# Fitting an antibody to a helical patch around a methionine

A methionine lies among arginines and glutamates on a helix of the hemerythrin-like domain-containing protein from Nocardia terpenica, an oily side chain with charged neighbours. Here an antibody Fv is mutated against that surface. Every structure and every shift in binding comes from computation, not measurement.

Target: MMILVHNAFRRDLNRLRIIATDAATDPAALAALRTAWQTFSEYLVIHHTAEDDTLWPISGERLGDRTDRATLLTDMVDEHAQLDPLLAAVETDLAEGHTSVLPMRFERLAEVLVAHLDHEETAALPLTRSRH

Starting antibody: VH: EVQLQESGPSLVKPSQTLSLTCSVTGDSISSFGWSWIRKFPGNKLEYMGYISSQGNTFYHPSLKSRISITRDTSKNQHYLQLSSVTTEDTATYYCANFSLEYWGEGTLVTVSA VL: DIVLTQSPATLSVTPGDSVSLSCRASQSVGEFLHWYQQKSHESPRLLIKYISSLESGIPSRFSGSGSGTDFTLSINSVETEDFGMYFCQQDNDAPWTFGGGTKLEIK

Structure prediction before any mutation:
């Protein structure tokens, strides 16, 4: 389940990156980008909120005898928080029409988000498997 | 443990093209863009440009007529070309990932007649 | 272009001192202000990203603060390995720019 959702985020993020290259010169591309961004960002926030509120607390109990449990949960929460300024920057650029910087914004977002998703899958994989 | 290593000539004559290679080894950072940075004598750092994971480029406006950043994903390498160099292009050149978290060791390139 | 002005240019201190390094931007860079350390014969090393987020593996004696145009890197109780150059960097607006650096040296 988590890997399928993460692969959807990776796919949709790649689509956003492609659309963003055209947004400065193509009004239809900008309109498509705004719509796709709204859906992507809303779903990402929902996903991370569910992880922070439910998944990490429950997973922490399953890792409870390990000395690094607090570090794992702190890392995940911190990595979610690192996304906040990147998401806000895209929102501002789209709202104010700063379209020439959008390809750079999405490249930065992709680097941070994909690294986070990879870390989450590695660290949380034992907790998402019901048997192995 | 991602490692980046610059390679290329250390001496280039004025008006020639400076060509550098960045080789990436270790775990792949295939979703990253790649950056080039240089440090002039006197400790001034200049961001030169990047190539994105999609192959799109951004170049510093002052270099845009002379710079080319390309890559070969099959060799896990990316390349910097800077044409029509002058002595003012003498610097230590670094490659890095897009977010500038992982840097190569740097290579000094001297432009001299 | 956004100019980042770092001060002081050189700061001479004794190990154990606490110090603050200033970075001022010619216009707002939002949260897109980062700090790098570079020691002699080494590559730059990312210390702090997004004003105050400490990079993994960086000692907690380093901290960052500020907003808008005025930013500070603080080192609580300087250690001998901390001497070197410190640069701020912005990636809010293209072209991305670095400050001129502050040299932290032993008194």
């Amino acid at each position: 389940m988590m890997i399928l959702v993460h692969n959807a985020f990776r796919r949709d993020l790649n689509r956003l990156r492609i659309i963003a290259t055209d947004a400065a010169t193509d009004p239809a591309a900008l309109a498509a980008l705004r719509t796709a961004w709204q859906t992507f960002s809303e779903y990402l926030v929902i996903h991370h909120t569910a992880e922070d509120d439910t998944l990490w607390p429950i997973s922490g109990e399953r890792l409870g005898d390990r000395t690094d449990r607090a570090t794992l949960l702190t890392d995940m929460v911190d990595e979610h928080a690192q996304l906040d300024p990147l998401l806000a920057a895209v929102e501002t650029d789209l709202a104010e029409g700063h379209t020439s910087v959008l390809p750079m914004r999405f490249e930065r977002l992709a680097e941070v988000l994909v690294a986070h998703l990879d870390h989450e899958e590695t660290a949380a994989l034992p907790l998402t498997r019901s048997r192995h | 443990e991602v490692q980046l290593q610059e390679s290329g000539p250390s001496l280039v004559k004025p008006s020639q093209t400076l060509s550098l290679t960045c080789s990436v080894t270790g775990d792949s950072i295939s979703s990253f863009g790649w950056s080039w940075i240089r440090k002039f004598p006197g400790n001034k750092l200049e961001y030169m440009g990047y190539i994105s994971s999609q192959g799109n480029t951004f170049y510093h406006p002052s270099l845009k007529s002379r710079i080319s950043i390309t890559r070969d994903t099959s060799k896990n390498q990316h390349y910097l070309q800077l044409s029509s160099v002058t002595t003012e292009d003498t610097a230590t050149y670094y490659c890095a990932n897009f977010s500038l978290e992982y840097w190569g060791e740097g290579t000094l390139v001297t432009v001299s007649a | 272009d956004i100019v980042l002005t770092q001060s002081p240019a050189t700061l001479s201190v004794t190990p154990g001192d606490s110090v603050s390094l200033s970075c001022r931007a010619s216009q707002s860079v939002g949260e897109f202000l980062h700090w790098y350390q570079q020691k002699s014969h080494e590559s730059p090393r990312l210390l702090i990203k997004y004003i105050s987020s400490l990079e993994s593996g960086i000692p907690s004696r380093f901290s960052g603060s500020g907003s808008g145009t005025d930013f500070t890197l603080s080192i609580n109780s300087v250690e001998t390995e901390d001497f070197g150059m410190y640069f701020c960097q912005q990636d809010n607006d293209a072209p991305w720019t670095f400050g001129g650096g502050t040299k932290l040296e032993i008194k």

H: and L: mark the antibody's heavy and light chains, and unprefixed residues belong to the target. Numbering runs sequentially along each chain.

At the start, H:Phe98 and L:Trp96 rest against that methionine, Met104. Nearby, L:Asp91 forms a salt bridge with Arg108, while H:Asn97 and H:Ser99 hydrogen-bond to Glu111. Each design is built on the best so far, the incumbent, and compared with it.

## L:N92Y and L:A94Q

L:Asn92 hydrogen-bonds to Arg105 through both backbone and side chain, while L:Ala94 has no lasting contact. What is the predicted binding outcome of L:N92Y with L:A94Q?

A large improvement, and this design becomes the incumbent. L:Tyr92 keeps the backbone bond and lies against Arg105, and L:Gln94 reaches Met104, though H:Ser52 loosens from Glu107. Covering more of these long target side chains probably helps, but neither mutation can be credited alone.

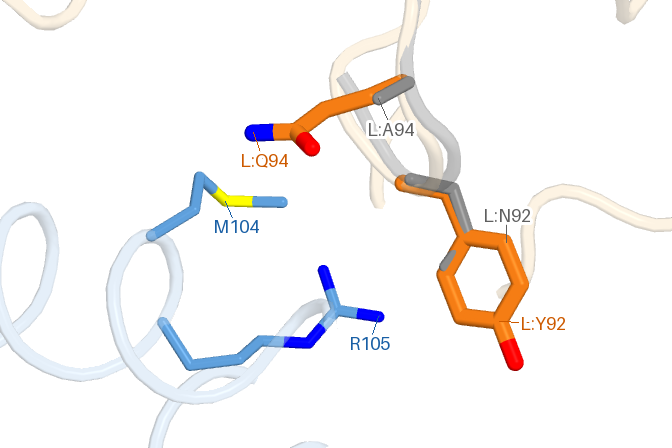
L:N92Y and L:A94Q beside Met104 and Arg105, with old side chains gray, new ones orange and target residues blue. Throughout, dashed lines are the polar contacts of just the one model drawn; the discussion ignores those that don't recur across predictions.

## H:F98A and L:Y92H

H:Phe98 spans Met104, Glu107 and Arg108, and L:Tyr92 holds Arg105. Does the design with H:F98A and L:Y92H lose affinity?

Yes, predicted affinity falls sharply. Alanine still meets Met104 and Glu107 and gains a backbone bond to Glu111, but misses Arg108. Histidine only grazes Arg105 and its neighbours. Both smaller side chains likely leave surface uncovered.

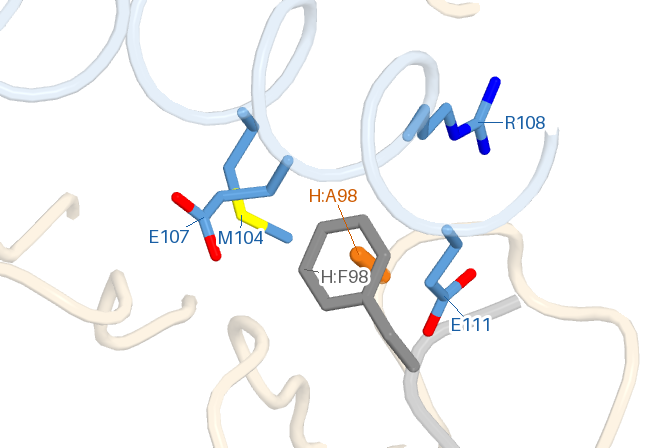
H:F98A among Met104, Glu107, Arg108 and Glu111.

## L:Y92N and L:W96Y

L:Tyr92 lies along Arg105, and L:Trp96 against Met104. Where does L:Y92N with L:W96Y land relative to the incumbent?

Far below it in predicted binding. The antibody cannot be placed reliably, so contacts offer no explanation. The starting design accommodates L:Asn92, which casts some suspicion on losing the tryptophan.

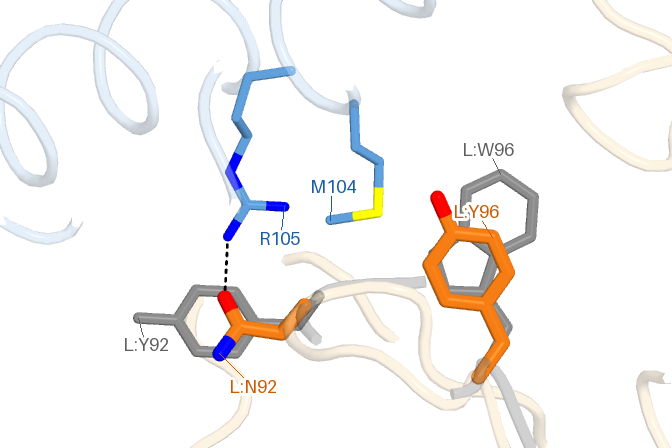
L:Y92N and L:W96Y with Met104 and Arg105.

## H:Y50V and H:S52K

H:Tyr50 only brushes Met104, as H:Ser52 does Glu107. Is there any binding benefit from H:Y50V with H:S52K?

None: the pair is predicted to be a severe liability. A lysine near a glutamate looks attractive on paper, but no dependable binding geometry emerges, and the cause stays open.

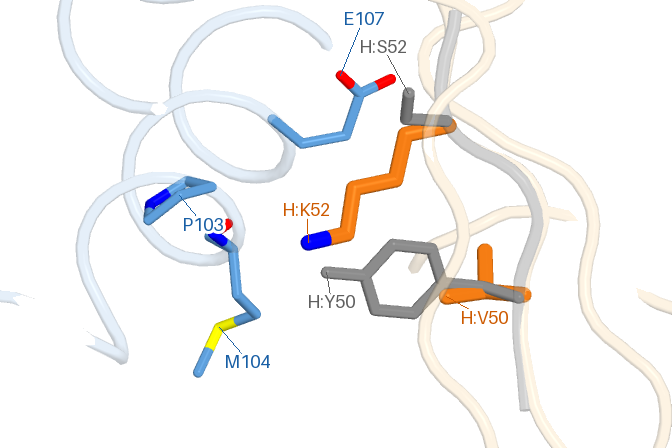
H:Y50V and H:S52K, laid onto the earlier design's pose, near Pro103, Met104 and Glu107.

## H:Q54Y and H:S99K

H:Gln54 skims Arg17 and Ile18, while H:Ser99 touches Arg108 and hydrogen-bonds to Glu111. What do H:Q54Y and H:S99K do to binding?

They bring a large predicted reduction. The antibody adopts a different pose, with tyrosine on Ile18 and lysine lying against Met104 and forming a salt bridge with Glu107. That bridge apparently cannot make up for the original fit, including serine's bonds to Glu111.

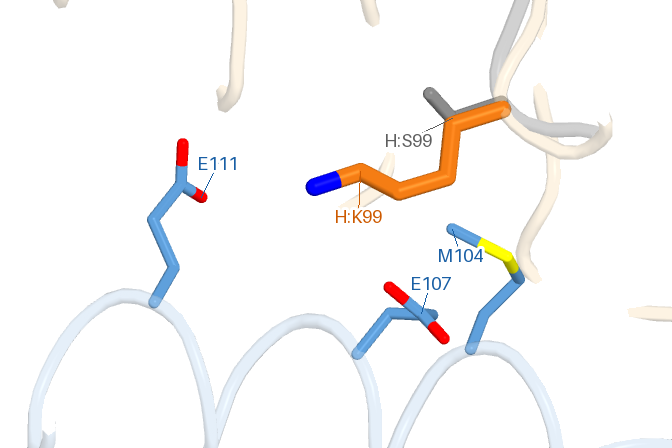
H:S99K with Met104, Glu107 and Glu111, the old binder laid onto the new pose.

## H:S31E and H:Y50E

H:Ser31 lightly touches Arg17, and H:Tyr50 is at the edge of Met104. Do H:S31E and H:Y50E cost affinity?

Yes, modelled affinity is lost. H:Glu31 finds no steady partner, and H:Glu50 presses against Met104. Some contacts appear elsewhere, but hydrogen bonds from H:Gly33 to Glu107 and from the H:Ser99 side chain to Glu111 disappear. Extra negative charge may suit neither the oily methionine nor the nearby glutamates.

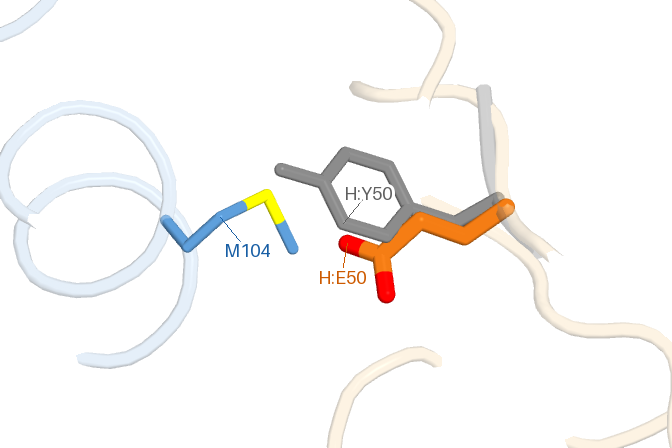
H:Y50E next to Met104.

## H:Y50I and L:Y92F

H:Tyr50 has its glancing contact with Met104, and L:Tyr92 its closer one with Arg105. Where do H:Y50I and L:Y92F place the design?

Far below the incumbent, by prediction. Both replacements are hydrophobic, and phenylalanine removes only a hydroxyl, yet no trustworthy pose results from which to read a reason.

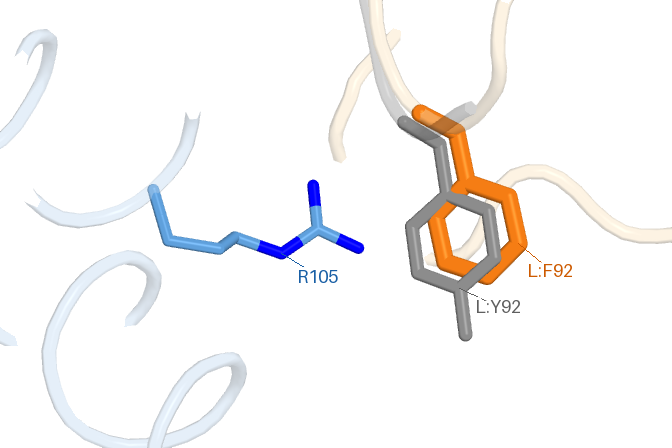
L:Y92F near Arg105, laid onto the earlier design's pose.

## H:S31Y and L:Y92F

H:Ser31 just reaches Arg17, while L:Tyr92 rests on Arg105. Does binding benefit from H:S31Y with L:Y92F?

No, the pair is a computed liability. H:Tyr31 picks up Val114, but H:Gly33 loses its bond to Glu107. L:Phe92 keeps the backbone bond to Arg105 without the side-chain packing. The tyrosine hydroxyl may help seat that ring, though either mutation could be responsible.

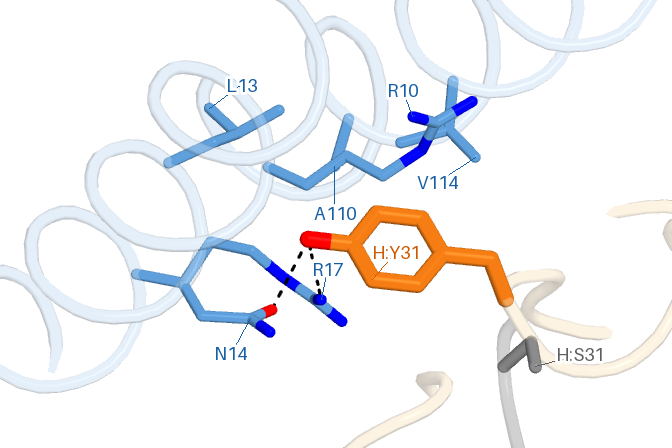
H:S31Y with target residues including Arg17, Ala110 and Val114.

## H:S31Q and L:Y50F

H:Ser31 sits at the fringe of Arg17. L:Tyr50 contacts Pro85 and Leu86 and hydrogen-bonds to Arg108. What is the outcome of H:S31Q with L:Y50F?

A predicted improvement, and both are carried forward. H:Gln31 gains a backbone hydrogen bond with Arg17. L:Phe50 stays on Pro85 and Leu86 and trades the Arg108 bond for packing. Arginine's long stem and flat tip can both rest against a ring, which may make this hydroxyl dispensable.

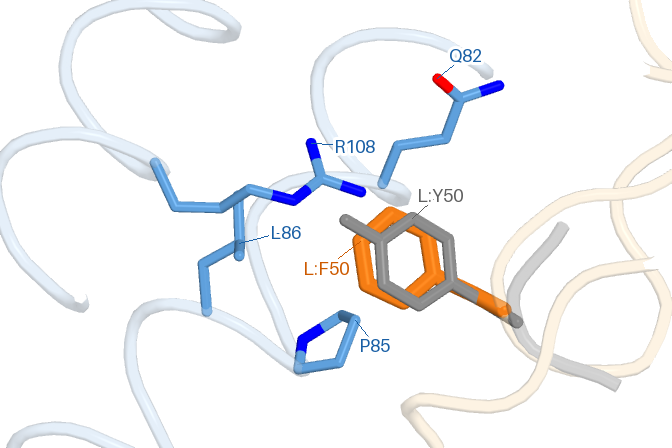
L:Y50F among Gln82, Pro85, Leu86 and Arg108.

## H:Q54M and L:Y92Q

H:Gln54 now grazes Asn14 and Ile18, and L:Tyr92 still covers Arg105. Does affinity suffer with H:Q54M and L:Y92Q?

Yes, it is predicted to drop. Methionine settles against Arg17, while glutamine retains only the backbone bond to Arg105. As with phenylalanine, lost packing at L:92 is a plausible cost.

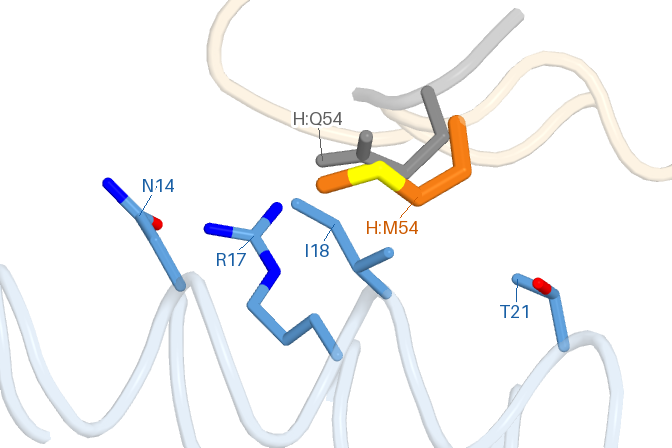
H:Q54M beside Asn14, Arg17, Ile18 and Thr21.

## H:S53N and H:F98L

H:Ser53 links Arg17 and Glu107 by hydrogen bonds, and H:Phe98 lies across Met104, Glu107 and Arg108. Where does H:S53N with H:F98L stand against the incumbent?

Below it in modelled binding. Asparagine bonds only to Arg17, leucine packs only against Glu107, and contacts around H:Gln31 rearrange. Each original residue bridges target neighbours, and the replacements seem to have the wrong shape for that job.

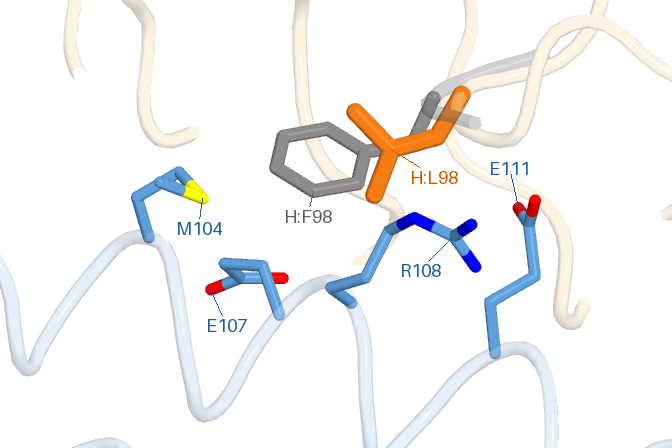
H:F98L with Met104, Glu107, Arg108 and Glu111.

## H:N97Y and H:S99H

H:Asn97 and H:Ser99 both hydrogen-bond to Glu111, and the serine also meets Arg108. Is anything gained from H:N97Y with H:S99H?

No, predicted binding is much worse. There is no reliable complex to inspect, but two rings may simply be too bulky where small polar groups approach Glu111.

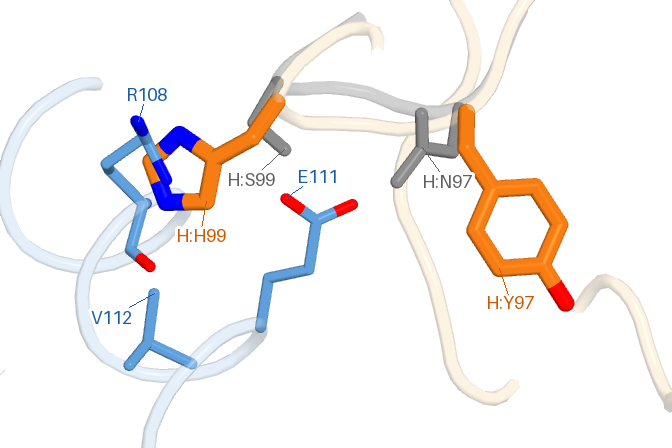
H:N97Y and H:S99H, laid onto the earlier design's pose, near Arg108, Glu111 and Val112.

## H:S52L and L:P95A

H:Ser52 makes marginal contact with Glu107, and L:Pro95 has no steady target partner. How does binding respond to H:S52L with L:P95A?

It is predicted to improve, giving a new incumbent. Leucine rests on Pro103 and Glu107, while alanine stays off the target. H:Gln54 gains Ile18 and L:Gln94 gains Val101, although H:Ser99 loses its backbone bond to Glu111. Leucine plausibly fills spare room, but removing proline may also let the light-chain loop adjust.

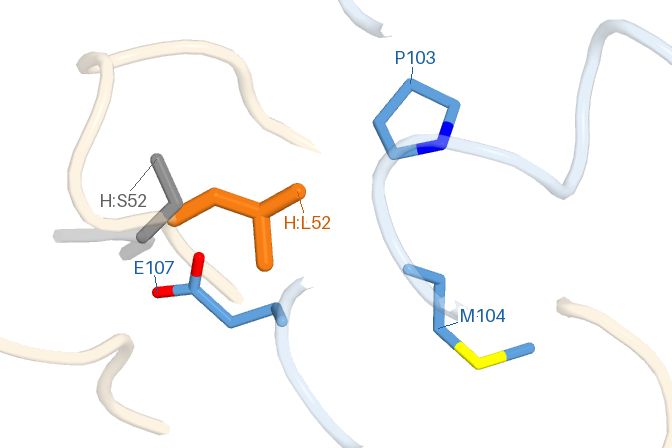
H:S52L beside Pro103, Met104 and Glu107.

## H:S99D and L:F32Y

H:Ser99 touches Arg108 and bonds to Glu111, while L:Phe32 sits on Leu86 and Ala89. Does the design with H:S99D and L:F32Y lose affinity?

Yes, computed affinity declines. Tyrosine keeps the same partners, but aspartate replaces a hydrogen bond with negative charge close to Glu111, and H:Gln54 slips off Ile18. Repulsion is the likeliest explanation, though it is not tested separately.

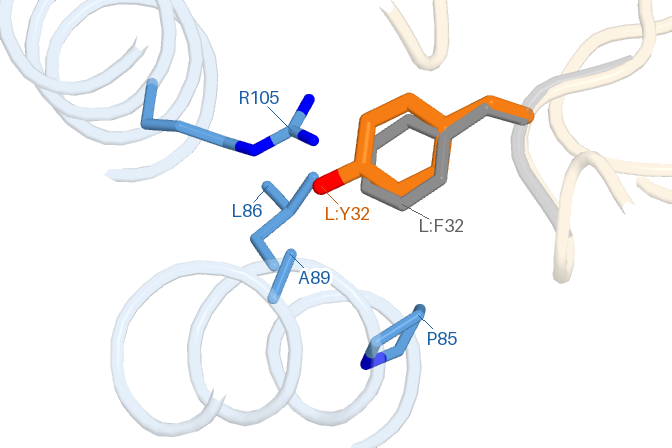
L:F32Y among Pro85, Leu86, Ala89 and Arg105.

## The resulting antibody

The best design combines H:S31Q, H:S52L, L:Y50F, L:N92Y, L:A94Q and L:P95A. Its interface is modelled with confidence, and its predicted binding is far better than the starting antibody's.

Final sequence: VH: EVQLQESGPSLVKPSQTLSLTCSVTGDSISQFGWSWIRKFPGNKLEYMGYILSQGNTFYHPSLKSRISITRDTSKNQHYLQLSSVTTEDTATYYCANFSLEYWGEGTLVTVSA VL: DIVLTQSPATLSVTPGDSVSLSCRASQSVGEFLHWYQQKSHESPRLLIKFISSLESGIPSRFSGSGSGTDFTLSINSVETEDFGMYFCQQDYDQAWTFGGGTKLEIK

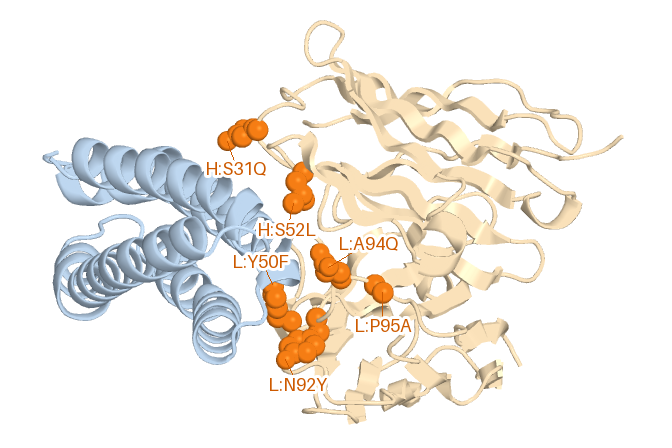
The final complex, with the target pale blue, the antibody pale orange and side chains changed from the start as orange spheres.

## What this target wants

Because mutations come in pairs, preferences at single positions are inferences. The predictions favor broad aromatic side chains around Met104, Arg105 and Arg108: phenylalanine at H:98, tryptophan at L:96, and tyrosine at H:50 and L:92. Every design that replaces one of these fares worse.

They also favor compact polar partners for the target's charges: H:Asn97 and H:Ser99 for Glu111, H:Ser53 between Arg17 and Glu107, and L:Asp91 opposite Arg108. Around these, predicted gains accompany hydrophobic packing from H:Leu52 on Pro103 and L:Phe50 on Leu86, along with neutral glutamines at H:31 and L:94.

The changes to avoid are shrinking the central aromatics, crowding Glu111, and adding charge to the heavy-chain loops. Every added charge tried here comes with weaker predicted binding, even when it forms a salt bridge.